Reshaping a minibinder against a Solobacterium acylphosphatase

The starting design is a 71-residue minibinder that lays its third strand alongside a strand of the target, an acylphosphatase from Solobacterium.

Target sequence: MYHVYHLHSLYGLPSRKSILYNHYKEDVMVRYHIFVEGRVQGVGFRYFVQMHAQSYGLTGSVKNLDNGLVEIYVQGESDTIDLFLATIIKGDGRFIKVNDYSCKSVPIIPDERRFTCQYY

Starting binder: MLEIPLSGGRKIRFKDGYVIRGFFVPNLTLEEAERILEVVRSSDHPAIAENREYLARDWSAKVERLKRRAQ

A model of the two together, with the target as the first chain:
Amino acid sequence: MYHVYHLHSLYGLPSRKSILYNHYKEDVMVRYHIFVEGRVQGVGFRYFVQMHAQSYGLTGSVKNLDNGLVEIYVQGESDTIDLFLATIIKGDGRFIKVNDYSCKSVPIIPDERRFTCQYY
Amino acid sequence: MLEIPLSGGRKIRFKDGYVIRGFFVPNLTLEEAERILEVVRSSDHPAIAENREYLARDWSAKVERLKRRAQ
């Protein structure tokens, strides 16, 4: 918080140009297909996923599968998705417990604007 | 399925283009990620070769992110 170092800066005045590095990555849109295993059905996990995806501005969907897994599609900026995934894999520390997960990159859907929660 | 061992008994598995347990491991080192990227770029194993383009893209981005954190 109290200081930010930039490349090529010695002990000169630091600037907030670390935001400029983020601009170079704004065009990187990715989409992941994810299966989650654990105590993830019947414990509010789909809502937990939707809330965090929406707070990060990500699009996609989440639904329960008949085999007990939860299926997630998530789309957005790559670094933002990494933060989202770290959050949901950690669970809520109480009822939601992620034991295992898989992840695969898939083609993006250019016009997707929402993160939906499927109940069926 | 292709398994790649990591330190501490950890491993990353590739199956049908899916990465299992390894992609989001918080303590994945830069050296480990670079080694995985090399395997992704060169392996003839079907779990990688049939999905090489997006795996290489994803793991290249992971390596670059780890390099930035090391600075």
């Amino acid at each position: 918080m109290y200081h930010v170092y930039h490349l090529h800066s010695l002990y000169g005045l630091p600037s907030r140009k670390s935001i400029l590095y983020n601009h170079y990555k704004e065009d990187v849109m990715v989409r992941y297909h994810i299966f989650v295993e654990g105590r993830v059905q019947g414990v509010g996990f789909r809502y937990f996923v939707q809330m965090h995806a929406q707070s990060y501005g990500l699009t996609g969907s989440v639904k329960n599968l008949d085999n007990g897994l939860v299926e997630i599609y998530v789309q957005g900026e790559s670094d933002t998705i990494d933060l989202f995934l770290a959050t949901i894999i950690k669970g809520d520390g109480r009822f939601i417990k992620v034991n295992d997960y898989s992840c695969k990159s898939v083609p993006i859907i250019p016009d997707e604007r929402r993160f939906t929660c499927q109940y069926y | 399925m292709l398994e790649i061992p990591l330190s501490g008994g950890r491993k990353i598995r590739f199956k049908d283009g899916y990465v299992i347990r390894g992609f989001f491991v918080p303590n994945l080192t830069l050296e480990e990620a670079e080694r995985i990227l090399e395997v992704v770029r060169s392996s003839d194993h079907p779990a990688i070769a049939e999905n090489r383009e997006y795996l290489a893209r994803d793991w290249s981005a992971k390596v670059e992110r780890l390099k930035r954190r090391a600075q």

Binder V19 and R21 make backbone hydrogen bonds with target C103 and Y101, while binder Y18 lies across the neighbouring side chains. In the loop that follows, binder F24 rests on target L85, Y101 and C103. The binder's second helix reaches target S105 and forms salt bridges from R65 to target D79 and D82.

All structures and binding outcomes here come from a prediction model, and none has been measured. Each mutant carries replacements in the binder and is compared with the running best, initially the starting design.

1. Q: What happens with Y to A at position 18, Y to D at 54 and D to I at 58? Y18 hydrogen-bonds to target H33 and covers F35, S102, C103 and K104; Y54 rests on target S105, and D58 grazes Y32 and S105. A: Predicted affinity decreases, and the model cannot place the binder reliably. Losing two aromatic rings probably removes useful surface, though the replacements cannot be judged separately.

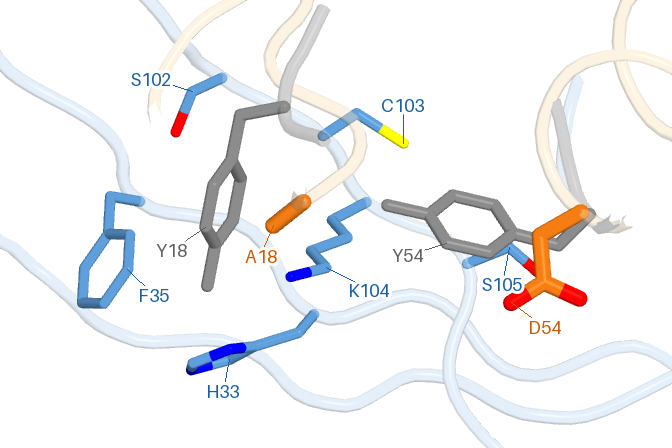
Y to A at 18 and Y to D at 54, laid onto the earlier pose near target H33, F35 and S102 to S105, with old side chains gray, new ones orange and target residues blue. In every panel, a dashed line is a polar contact in that particular model; a bond that most other predictions lack is treated as absent in the text.

2. Q: How does F to P at position 23 fare? This loop phenylalanine only brushes target Y32 and D82. A: Predicted affinity increases greatly, and the mutant becomes the running best. P23 packs against target Y32 and C103, and the backbone of binder F24 gains a hydrogen bond to target Y101. Proline restricts backbone motion, so it may hold the loop in a shape that fits.

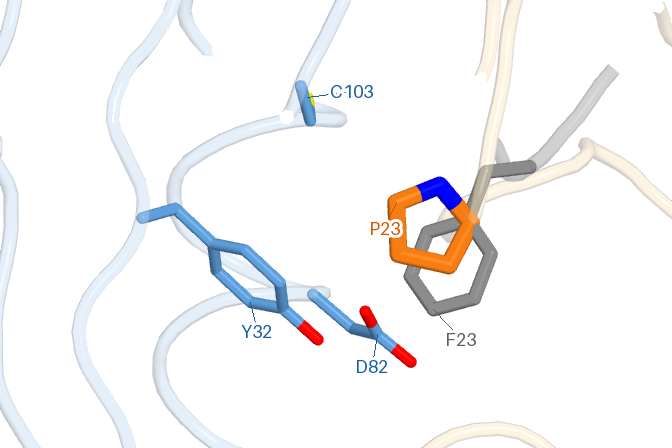
F to P at 23, with target Y32, D82 and C103.

3. Q: What about Y to W at position 18, P to V at 26 and Y to R at 54? Y18 covers the target patch around H33 and F35, P26 skims target Y101, and Y54 leans on target S105. A: The combination is predicted to be strongly deleterious. No dependable pose emerges, so there are no contacts to explain why.

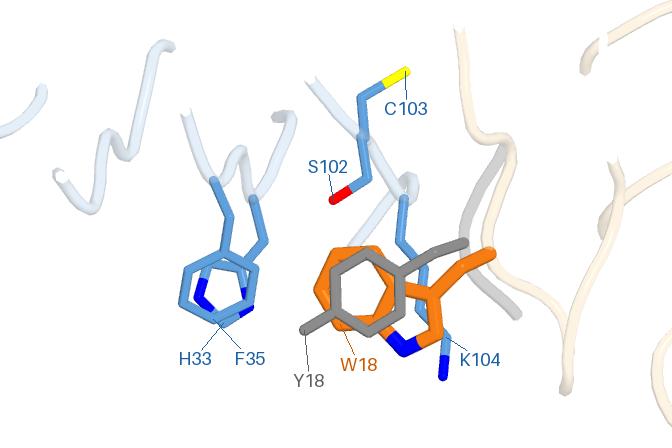
Y to W at 18, with target H33, F35 and S102 to K104.

4. Q: And if Y to W at position 18 and Y to R at 54 come with S to T at 42? The tyrosines sit as before, and S42, in the first helix, has no lasting target contact. A: The modelled interface deteriorates sharply. W18 covers the same patch without the hydrogen bond to target H33, and R54 lies against target K104, a like charge. The binder shifts, gaining salt bridges to target D27 and D79 but losing the hydrogen bond from its D16 to target K104. The cause could lie with any of the replacements.

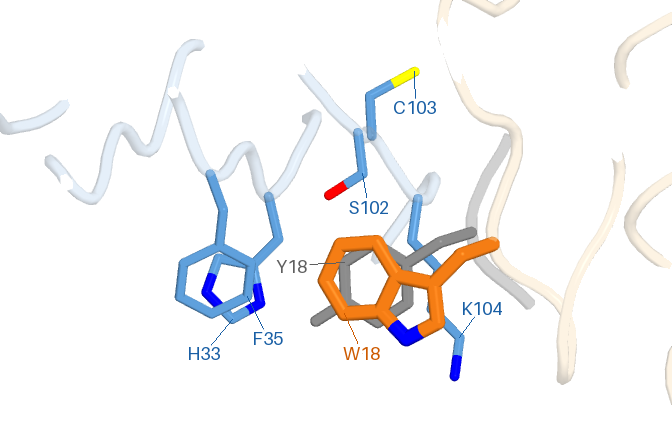
Y to W at 18, beside target H33, F35 and S102 to K104.

5. Q: What follows from R to G at position 21, V to T at 25 and P to V at 26? R21 forms a salt bridge with target D100 and hydrogen-bonds to N99 and Y101; V25 has no steady contact, and P26 grazes target Y101. A: This mutant is more likely to bind, by the model, and all three replacements carry forward. The pose shifts, with the G21 backbone bonding to target D100 and binder G22 bonding to D100 and Y101. T25 lightly touches target Y101, and V26 brushes A86 and I89, while binder P23 leaves target Y32 and C103. Glycine may let the backbone settle closer, but its contribution is not isolated.

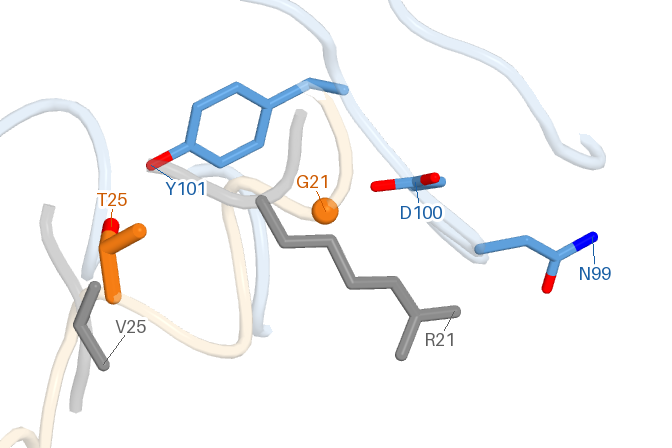
R to G at 21 and V to T at 25, with target N99, D100 and Y101.

6. Q: What comes of G to D at position 17, V to A at 19 and R to Y at 57? G17 sits lightly against target C103 and K104, V19 pairs with the C103 backbone, and R57 hydrogen-bonds to target S105. A: Predicted affinity decreases steeply, with no convincing pose. Alanine favours strands less than valine does, which might weaken the pairing, although either other replacement could be responsible.

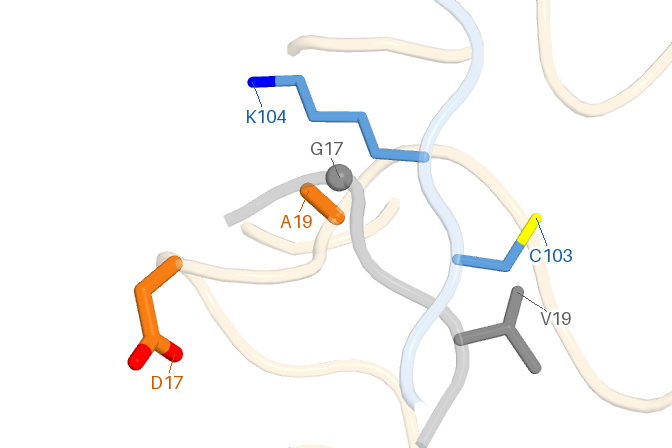
G to D at 17 and V to A at 19, laid onto the earlier pose by target C103 and K104.

7. Q: Does L to F at position 2 matter? L2, in the first strand, makes no steady contact with the target. A: It is expected to reduce affinity considerably. F2 also stays off the target, while binder R13 gains a salt bridge to target D100 and binder P23 loses target I89. The effect is presumably indirect, perhaps through the binder's own packing.

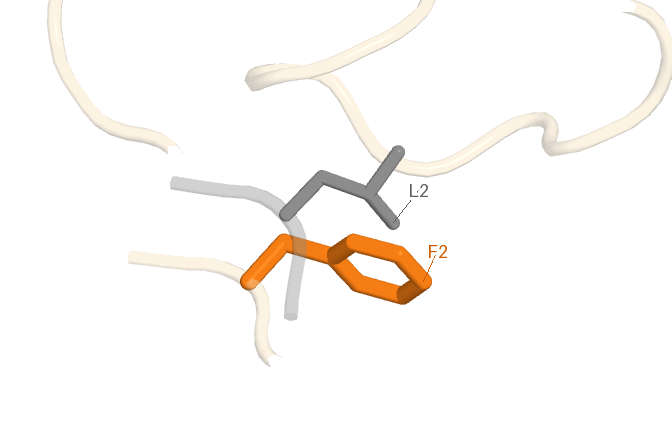
L to F at 2, with no target residue close enough to be drawn.

8. Q: How do I to F at position 20, V to P at 26 and N to D at 51 work together? All three old residues make glancing contacts: I20 with target D100 to S102, V26 with A86 and I89, and N51 with K104. A: The mutant is much less likely to bind, by the model. F20 packs on target S102, but P26 and D51 make no steady contact. Backbone bonds from binder G21 and G22 to target D100 and Y101 are lost, suggesting a disturbed strand pairing.

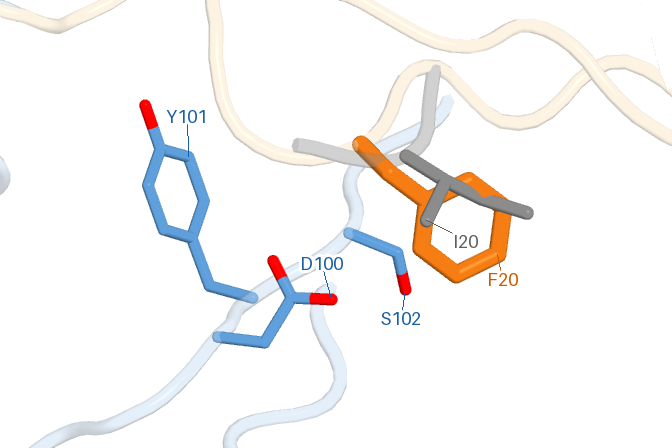
I to F at 20, with target D100, Y101 and S102.

9. Q: What about Y to W at position 18, T to Y at 25 and D to E at 58? Y18 still hydrogen-bonds to target H33, T25 grazes Y101, and D58 now hydrogen-bonds to target Y32 and S105. A: A large loss of affinity is predicted, and the binder finds no reliable position. Every side chain grows, so crowding is possible, but no contacts confirm it.

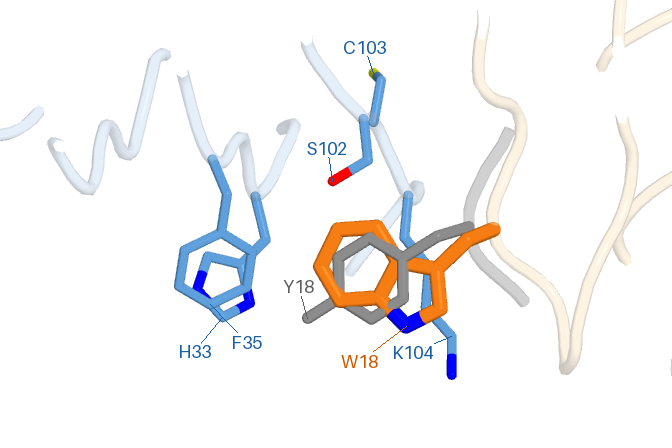
Y to W at 18, near target H33, F35 and S102 to K104.

10. Q: What happens with Y to W at position 18, G to S at 22 and Y to R at 54? Y18 bonds to target H33, the G22 backbone bonds to target D100 and Y101, and Y54 rests on target S105. A: The modelled interface improves greatly, giving a new running best. W18 spans target H33, F35 and S102 to K104, R54 packs on K104 despite the like charge, and S22 makes only light contacts. Binder P23 gains target V98, binder V26 gains L85, and binder R13 forms a salt bridge with D100. Better nonpolar packing by the loop may outweigh the lost hydrogen bonds. W18 and R54 fared badly together in mutants 3 and 4, so their value seems to depend on the surrounding sequence.

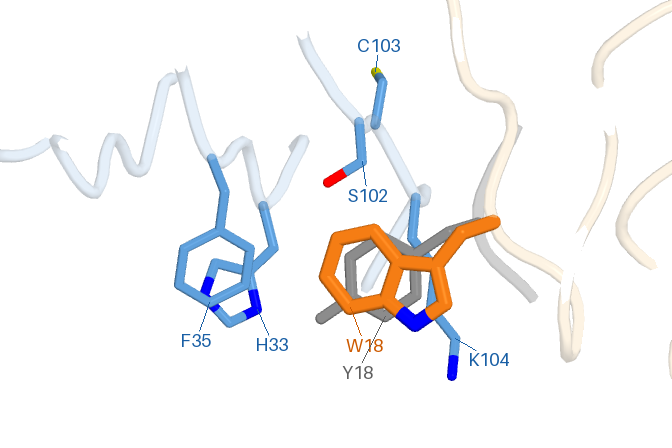
Y to W at 18, against target H33, F35 and S102 to K104.

11. Q: What does D to S at position 58 do? D58 hydrogen-bonds to target S105 from the second helix. A: Predicted affinity decreases markedly. S58 merely brushes target Y32, and a new salt bridge from binder R65 to target D79 does not compensate. Serine is probably too short to maintain the bond to S105.

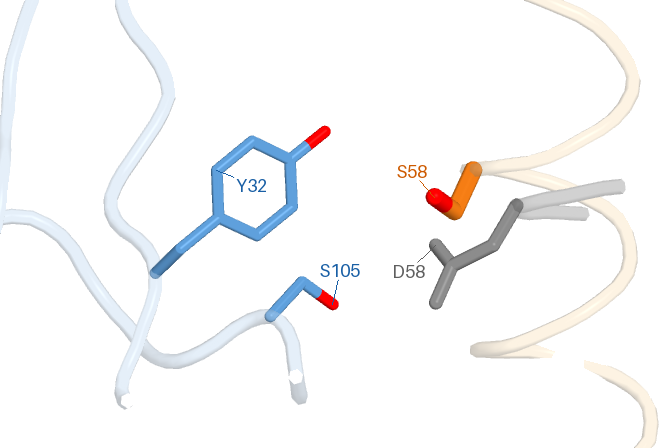
D to S at 58, with target Y32 and S105.

12. Q: How about R to M at position 68? R68 forms a salt bridge with target D79. A: The replacement is predicted to be roughly neutral and is not kept. M68 has no steady target contact. The bridge appears dispensable, perhaps because binder R69 also pairs with D79.

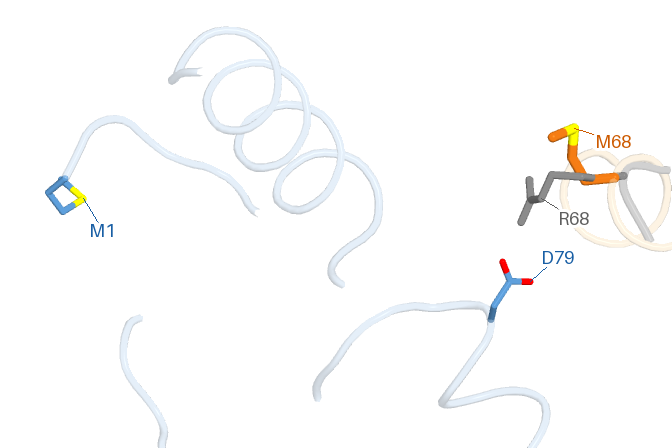
R to M at 68, with target M1 and D79.

13. Q: What results from V to S at position 19, P to N at 23 and R to H at 69? V19 pairs with target C103, P23 packs on target I89 and V98, and R69 forms salt bridges with D79 and D82. A: The set is predicted to be highly deleterious, leaving no trustworthy pose. It plausibly weakens the strand, the loop packing and the charge pairing at once.

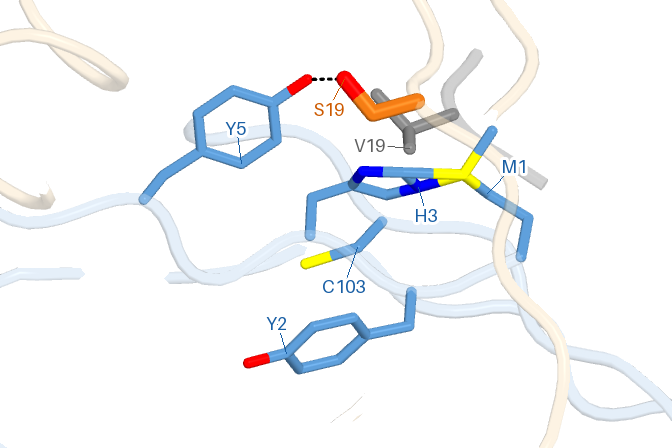
V to S at 19, with target M1, Y2, H3, Y5 and C103.

14. Q: What of W to G at position 18, G to R at 21 and R to D at 54? W18 covers the target's H33 and F35 patch, G21 pairs with the Y101 backbone, and R54 lies on K104. A: Binding becomes far less likely, by the model, which cannot settle on a pose. Removing the large ring is a likely contributor, and offering target K104 an opposite charge does not rescue the combination.

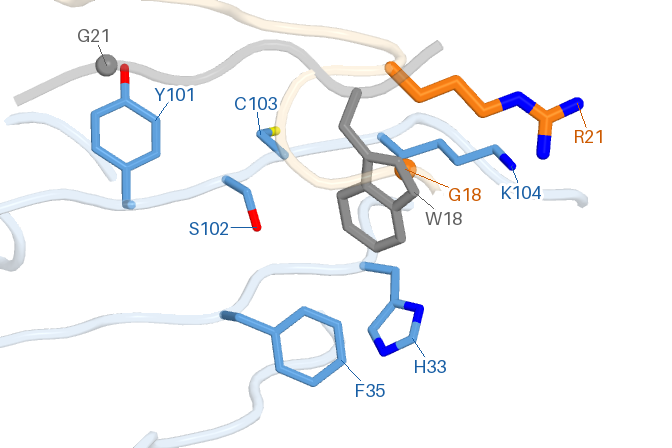
W to G at 18 and G to R at 21, laid onto the earlier pose by target H33, F35 and Y101 to K104.

15. Q: What difference does V to I at position 19 make? V19 meets target C103 backbone to backbone. A: The modelled interface deteriorates substantially. I19 keeps that bond, but the pose shifts: binder P23 loses target I89 and V98, and binder V26 loses L85. Even one extra carbon appears enough to unseat the loop, and new contacts with target S102 and Y101 do not make up for it.

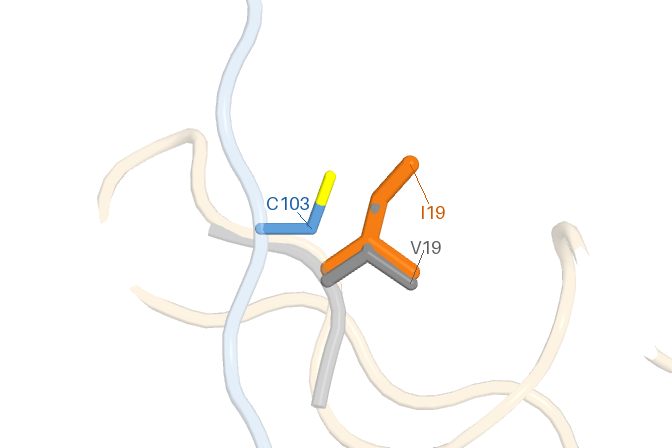
V to I at 19, with target C103.

16. Q: How do S to Y at position 22, P to F at 23 and R to S at 54 fare? S22 skims target I89 and N99 to Y101, P23 packs on I89 and V98, and R54 rests on K104. A: They are expected to reduce affinity greatly. Y22 packs on target Y101 and C103, F23 retains I89, and S54 just reaches S105. The binder shifts and its V26 loses target L85, A86 and I89, possibly because the new rings prop the loop away.

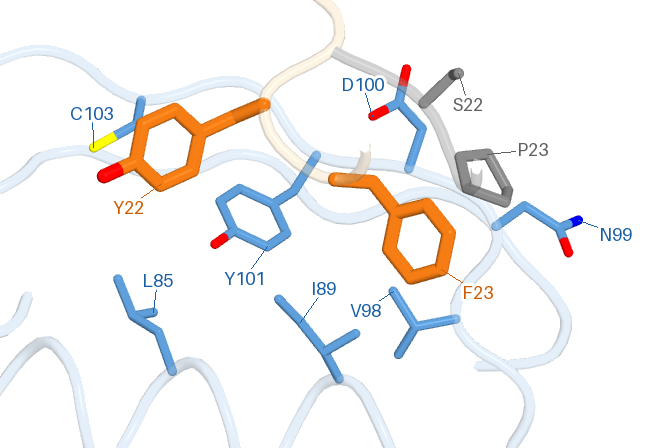
S to Y at 22 and P to F at 23, with the old binder laid onto the new pose near target L85, I89, V98, Y101 and C103.

17. Q: What follows from G to D at position 17, W to Q at 18 and G to H at 21? G17 grazes target K104, W18 spreads over the H33 and F35 patch, and G21 pairs with Y101. A: Predicted affinity decreases heavily. D17 forms a salt bridge with target K104, Q18 hydrogen-bonds to S102 and C103, and H21 bonds to Y101. However, position 18 no longer covers target H33 and F35, and the loop loses I89 and V98. The polar gains seem a poor trade for that packing.

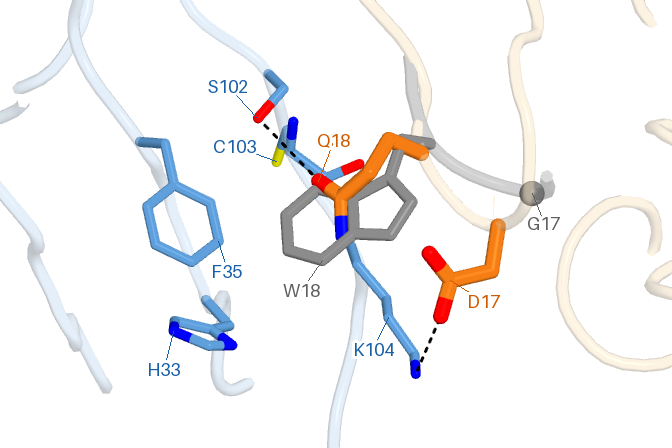
G to D at 17 and W to Q at 18, with target H33, F35 and S102 to K104.

18. Q: What about G to A at position 21, S to A at 22 and D to L at 58? G21 pairs with target Y101, S22 lightly touches the same region, and D58 bonds to target S105. A: The model finds binding much less likely and gives no credible pose. Leucine's side chain cannot hydrogen-bond to S105, echoing the loss in mutant 11, though the alanines may also contribute.

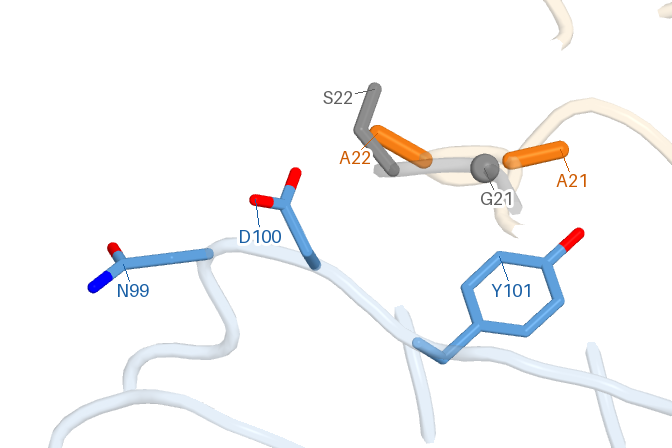
G to A at 21 and S to A at 22, laid onto the earlier pose by target N99, D100 and Y101.

19. Q: What does G to R at position 21 do alone? G21 makes a backbone hydrogen bond with target Y101. A: It is predicted to be strongly deleterious. R21 keeps that bond and adds packing and another hydrogen bond to Y101, while binder R69 loses its packing on target D82. These contacts do not explain so large a drop; the backbone here may need glycine's freedom.

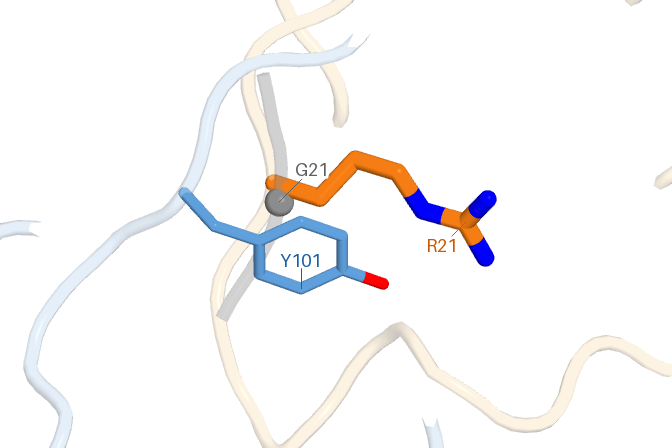
G to R at 21, with target Y101.

The best design overall is mutant 10, which carries W18, G21, S22, P23, T25, V26 and R54. The model is confident in its interface and predicts it to bind far better than the starting design.

Final binder: MLEIPLSGGRKIRFKDGWVIGSPFTVNLTLEEAERILEVVRSSDHPAIAENRERLARDWSAKVERLKRRAQ

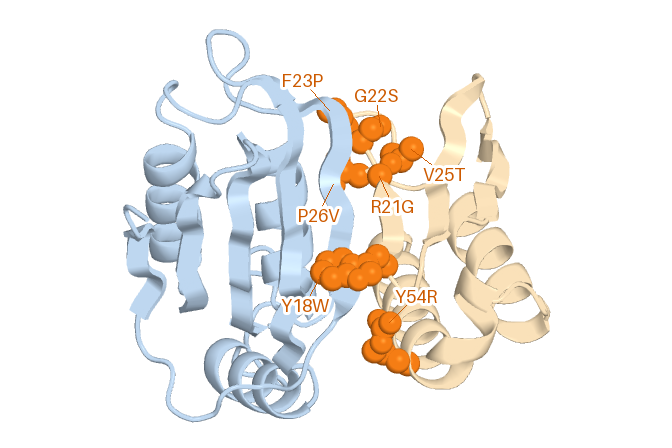
The final complex, with the target pale blue, the binder pale orange and side chains that differ from the start as orange spheres.

The predictions favor a binder that pairs its backbone with target C103 and Y101, using valine at position 19 and glycine at 21. They favor a large aromatic at 18 over target H33 and F35, although tryptophan is never isolated as better than tyrosine. The loop does best with compact nonpolar side chains: proline at 23 on target I89 and V98, and valine at 26 on L85, A86, I89 and Y101. In the second helix, aspartate at 58 holds target S105, while K62, R65 and R69 supply positive charge opposite target D79 and D82; R68 appears optional.

The predictions argue against enlarging positions 19 and 21, shortening 58, or putting phenylalanine at 23 or at the distant position 2. Above all, they discourage trading the loop's nonpolar packing for extra hydrogen bonds or salt bridges.